A methionine sits in a loop of our target, next to a proline, offering a greasy surface near a helix that carries two arginines. The target is a BON domain-containing protein from Armatimonadota, possibly just one domain of it, and our binder is a nanobody. Every structure and binding effect here is computed, and none is measured.

Here is the target: MVDQKDVRGLRTARTEMSKRGIDIARSDLQLRHGVLMVRGVIVPMPGSNISDVKIEMDHIARLLRQKPEIREVILDCKYQ

And here is the starting nanobody, numbered straight along its chain rather than by an antibody scheme: EVQLVESGGGLVQAGGSLRLSCVASGITDGLFYMAWYRQPPGNERDWVATILGGNIHYADSVKGRFTVSRDNAKNTLYLQMNSLEPEDTATYYCWDQLNIIWGQGTLVTVSS

That methionine is the target's M45. The helical part of the site includes R11, R14, T15, S18 and K19, and another loop runs from G21 to R26. Every change we discuss is in the binder.

We begin with T50A in CDR2, where the threonine rests against the target's M45. On the matter of T50A, predicted binding is unaffected. The alanine makes no lasting contact, so the threonine probably contributes little.

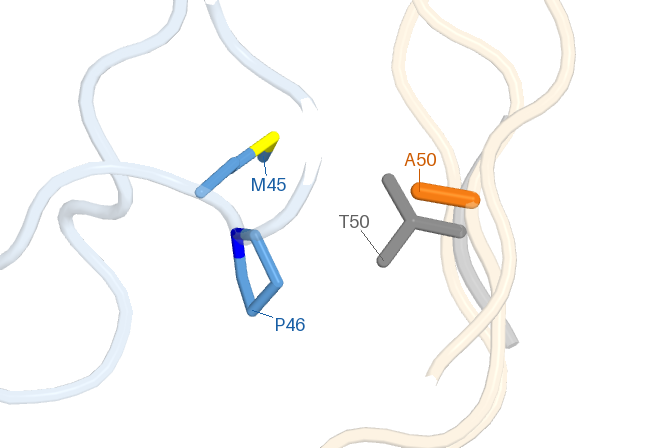
T50A near the target's M45 and P46, with the old side chain gray, the new one orange and target residues blue. Only one of the repeated predictions is pictured each time, with dashes for its possible hydrogen bonds; a bond that most other predictions lack is treated as absent in the text.

Next is L52V, shortening a CDR2 leucine that touches the target's G21 and M45. Modelled binding holds steady versus the running best. Valine reaches only M45, and binder T50 loses its hold there, so these contacts seem dispensable.

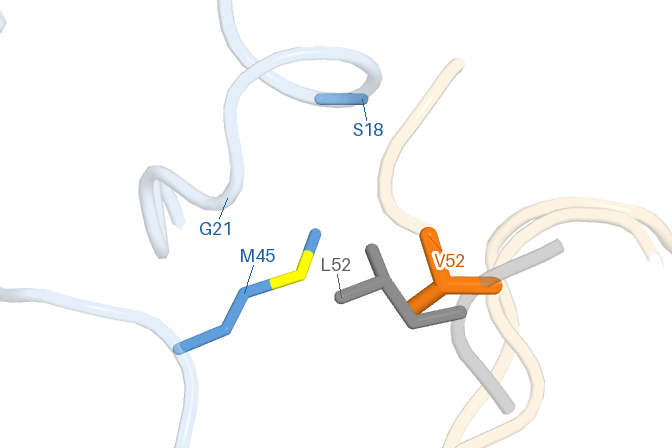
L52V beside the target's S18, G21 and M45.

Y33D replaces a CDR1 tyrosine lying against the target's S18 and K19. Against the running best, it likely loses on binding, and heavily. No reliable docking emerges. Presumably a small, charged side chain cannot replace the ring's broad surface, even with a lysine nearby.

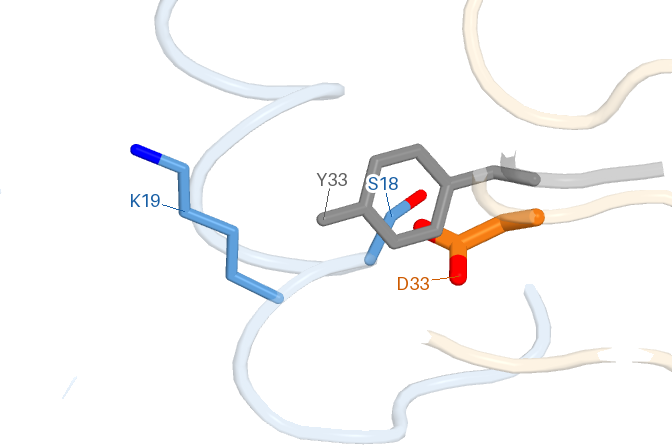
Y33D with the target's S18 and K19.

Now we combine D29G, T50R and L98S. D29 in CDR1 forms a salt bridge with the target's R11, T50 touches M45, and L98 in CDR3 covers R14 and T15. Predicted binding suffers badly, and the binder's placement becomes uncertain. Losing the bridge may matter, but we cannot separate the changes.

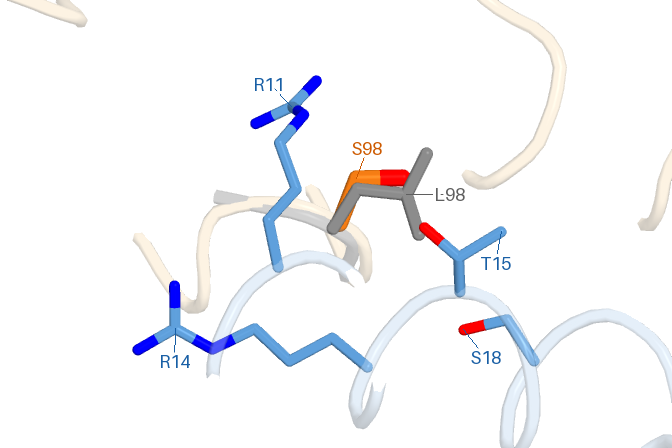
L98S, laid onto the earlier pose, near the target's R11, R14, T15 and S18.

D29V with T50I puts branched hydrophobic residues at that bridge to R11 and that contact with M45. Computed binding deteriorates, again without a trustworthy pose. Valine cannot pair with arginine, although the isoleucine could also be responsible.

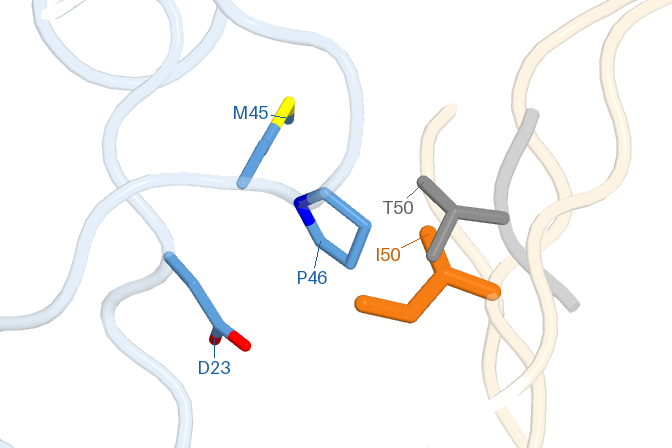
T50I beside the target's D23, M45 and P46.

Then come D29E, Y33F and I100G. The aspartate pairs with the target's R11, the tyrosine meets S18 and K19, and the CDR3 isoleucine touches R14 and I24. This design likely wins on binding and becomes the running best. Glutamate keeps the bridge, phenylalanine trades K19 for M45, and glycine only grazes R14, which binder L98 no longer touches. A greasier ring may suit methionine, but the credit is shared.

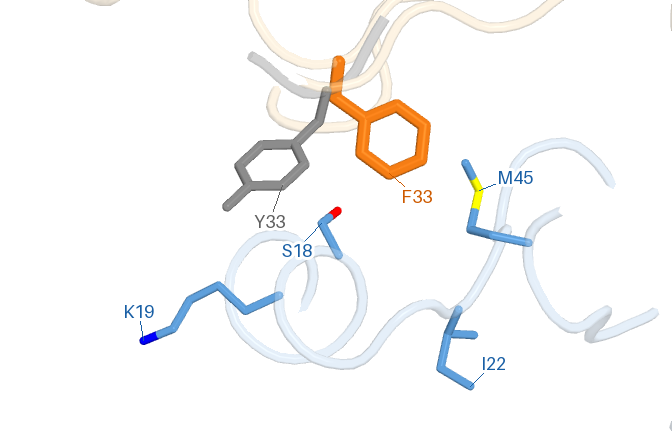
Y33F among the target's S18, K19, I22 and M45.

G100R puts a long, positive side chain where glycine skims the target's R14. Predicted binding suffers. The arginine touches I24 and hydrogen-bonds to its backbone and to S27, but lies close to R14. Binder Y37 and W102 also lose A25. Repulsion and crowding plausibly outweigh the new bonds.

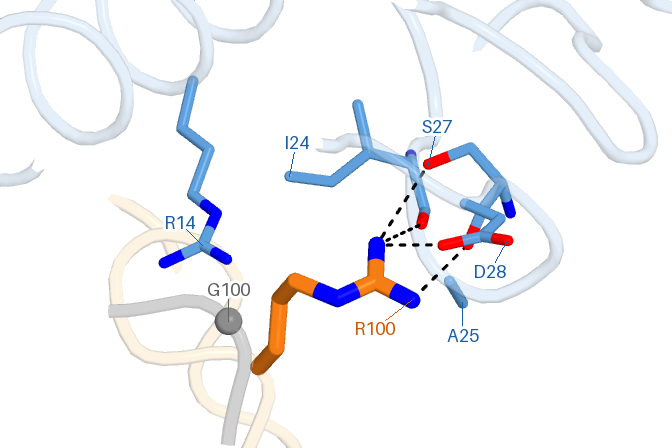
G100R near the target's R14, I24, A25 and S27.

Consider N99D with G100A. N99 in CDR3 hydrogen-bonds to the target's R11 and makes a backbone bond with R14, which G100 brushes. Modelled binding holds steady, so we keep neither. Aspartate forms a salt bridge with R11 and alanine meets R14, but the backbone bond goes, perhaps cancelling any gain.

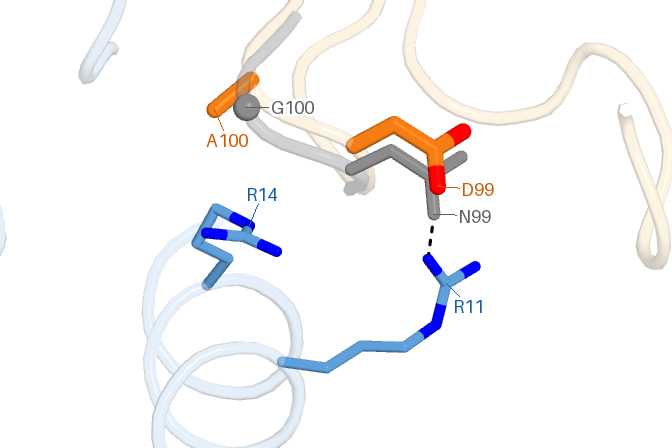
N99D and G100A with the target's R11 and R14.

The next design carries F33Y, L52T and G100L. F33 touches the target's S18 and M45, L52 touches M45, and G100 grazes R14. Against the running best, it likely loses on binding. Tyrosine swaps M45 for K19, threonine skims S18, and leucine reaches I24 and A25. The binder shifts, and its framework Y37 loses a hydrogen bond to D23, which may explain the decline.

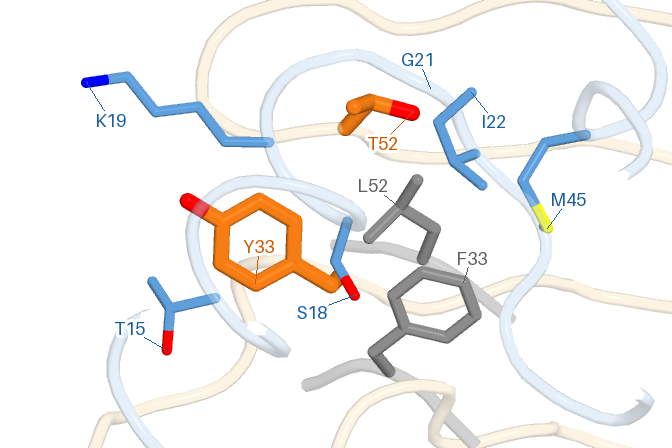
F33Y and L52T near the target's S18, K19, G21 and M45.

Now take F33Y, T50Y and G100K, where F33 meets the target's S18 and M45, T50 brushes M45, and G100 brushes R14. Predicted binding suffers. Y50 hydrogen-bonds to D23 and covers M45 and P46, while Y33 keeps only S18. K100 touches R14 and I24 and bonds to the S27 backbone. Positive charge beside R14 is again a suspect.

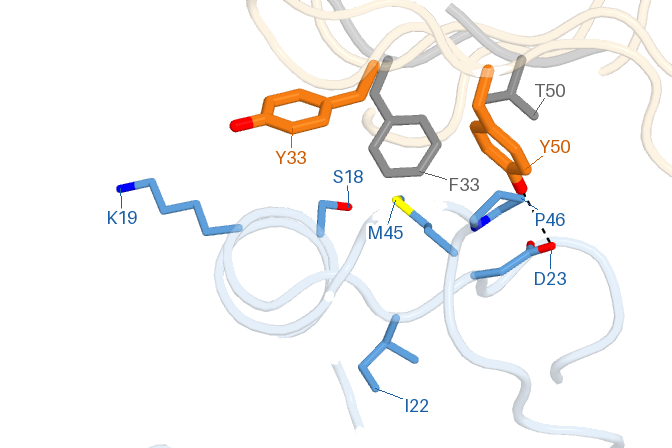
T50Y and F33Y near the target's S18, D23, M45 and P46.

Q97F and N99E both alter CDR3. Q97 hydrogen-bonds to the target's S18 and the backbone of I22 and I24, while N99 engages R11 and R14. Computed binding deteriorates sharply, with no dependable pose. A phenyl ring cannot make glutamine's bonds, a plausible cause, though N99E may contribute.

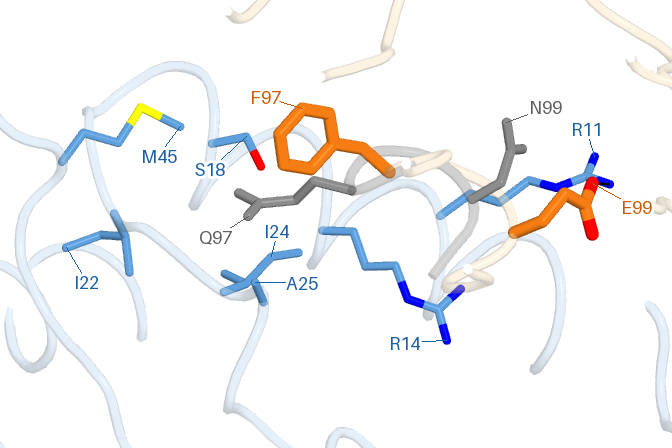
Q97F and N99E near the target's R11, R14, S18, I22 and I24.

L98I reshapes a leucine that now touches just the target's T15. It likely wins on binding, and we carry it forward. Isoleucine keeps T15 and adds R11, so its earlier branch probably fits this stretch of helix more closely.

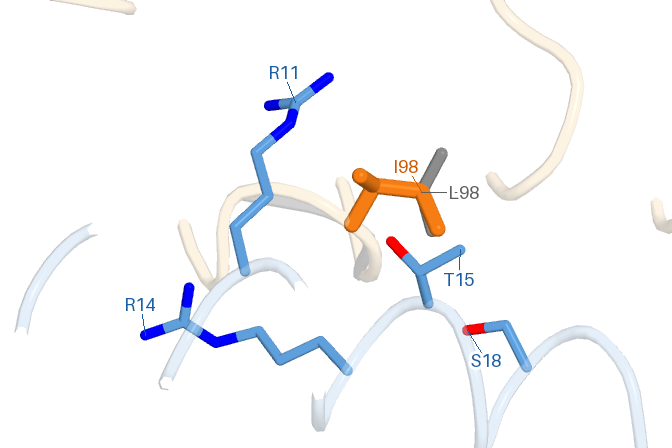
L98I beside the target's R11, R14, T15 and S18.

H57Y changes a CDR2 histidine resting on the target's P46. Here predicted binding improves, giving a new running best. Tyrosine spans M45 and P46, and binder F33 gains D23. The larger ring seems well suited to covering this nonpolar pair.

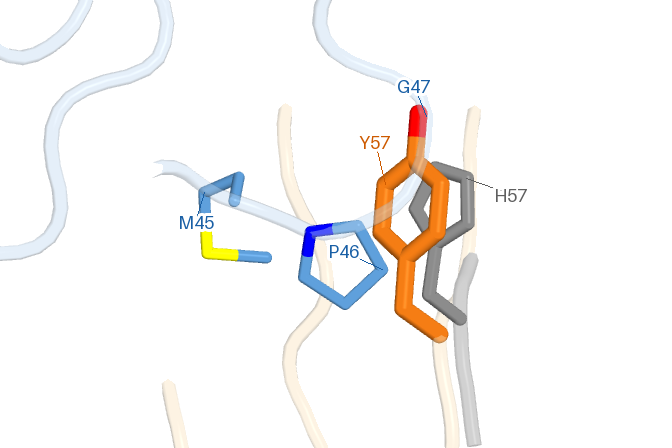
H57Y by the target's M45, P46 and G47.

Next come Q97W, N99D and G100W. Q97 bonds to the target's S18, I22 and I24, N99 bonds to R11 and R14, and G100 skims R14. Modelled binding deteriorates severely, and no convincing complex forms. N99D was tolerated alongside alanine, so suspicion falls on the bulky tryptophans.

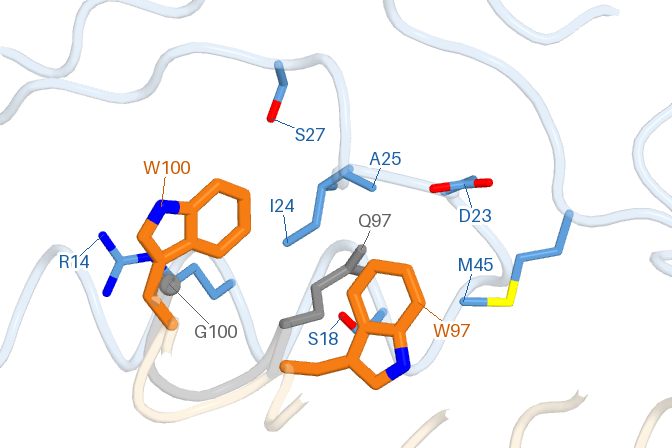
Q97W and G100W near the target's R14, S18, I24 and A25.

We turn to F33Y, I98L and G100I, all starting residues restored. F33 contacts the target's S18, D23 and M45, I98 contacts R11 and T15, and G100 grazes R14. This design likely loses on binding by a wide margin. Y33 meets S18 and K19, L98 touches R14 and T15 with a backbone bond to R11, and I100 meets R14 and I24. Both Y33 and binder Y57 are now off M45, which may hurt, but the contacts hardly explain so large a drop.

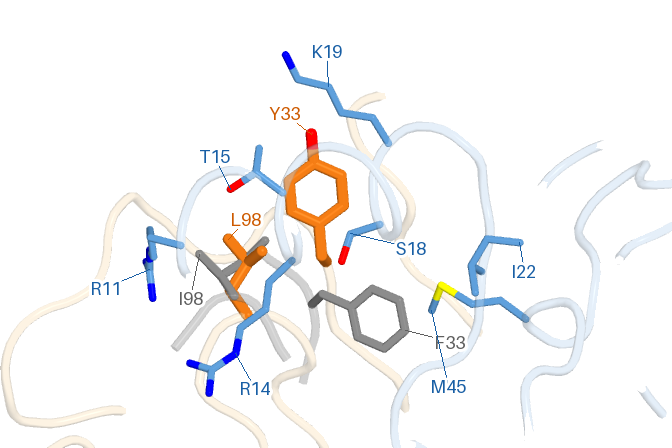
I98L and F33Y near the target's R11, T15, S18, K19 and M45.

Now pair F33Y with N99H. The phenylalanine touches the target's S18, D23 and M45, and the asparagine bonds to R11 and R14. Predicted binding suffers. Tyrosine gives up D23, and histidine merely brushes the arginines. Those lost hydrogen bonds are a plausible cost, though either change could matter.

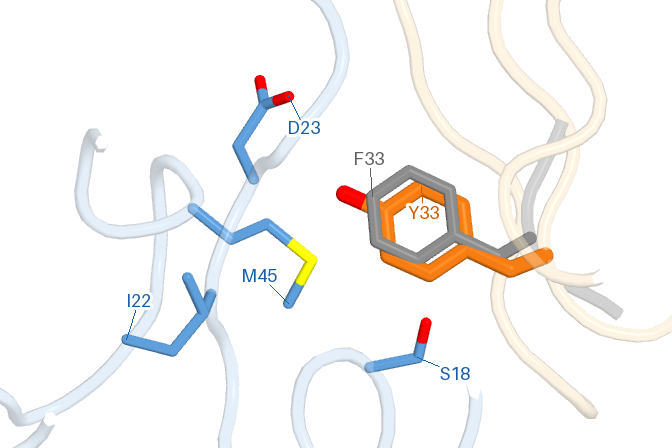
F33Y with the target's S18, I22, D23 and M45.

L52Q and I98N exchange hydrophobic side chains for amides. L52 only skims the target's S18 and M45, while I98 touches R11 and T15. Computed binding improves over the running best, and we keep both. Q52 hydrogen-bonds to the backbone of S18, N98 also bonds to that serine, and binder F33 gains I22. Polar partners for S18 may be worth more than the packing they replace, though neither change is tested alone.

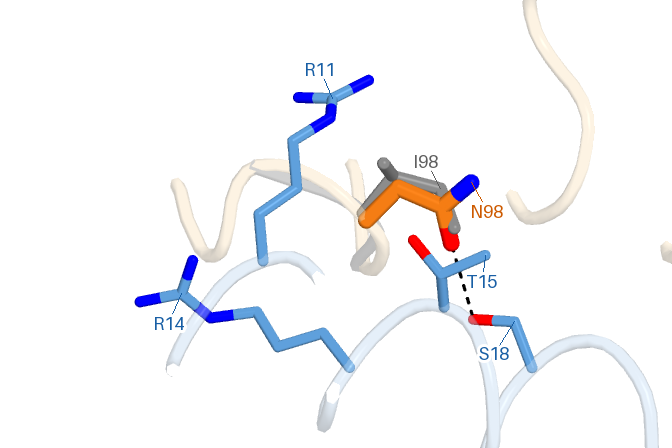
I98N near the target's R11, R14, T15 and S18.

That design is the best overall, carrying D29E, Y33F, L52Q, H57Y, I98N and I100G. Its interface is confidently modelled, and it is predicted to bind far better than the start.

Its sequence is: EVQLVESGGGLVQAGGSLRLSCVASGITEGLFFMAWYRQPPGNERDWVATIQGGNIYYADSVKGRFTVSRDNAKNTLYLQMNSLEPEDTATYYCWDQNNGIWGQGTLVTVSS

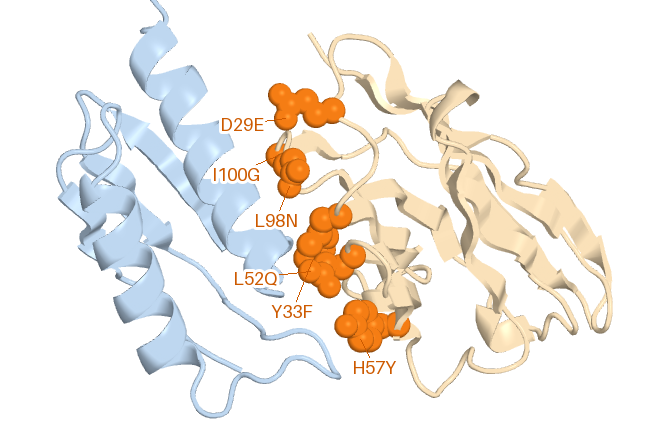
The final complex, with the target pale blue, the binder pale orange and the changed side chains as orange spheres.

So what does this target want? The predictions favor an acid at binder position 29 and asparagine, or perhaps aspartate, at 99, both facing the target's R11. They favor glutamine at 97, bonding to S18 and the backbone of I22 and I24, with amides at 52 and 98 also engaging S18. Around M45 they favor rings, namely phenylalanine at 33 and tyrosine at 57. Framework W47 adds cover there, while Y37 bonds to D23 and CDR3's W95 meets I24 and A25.

They favor keeping positions 50 and 100 small. The things to avoid are aspartate at 33 and positive charge at 100 beside R14. On evidence from combined changes only, the predictions also discourage tyrosine at 33, aromatics at 97 and removing the acid at 29.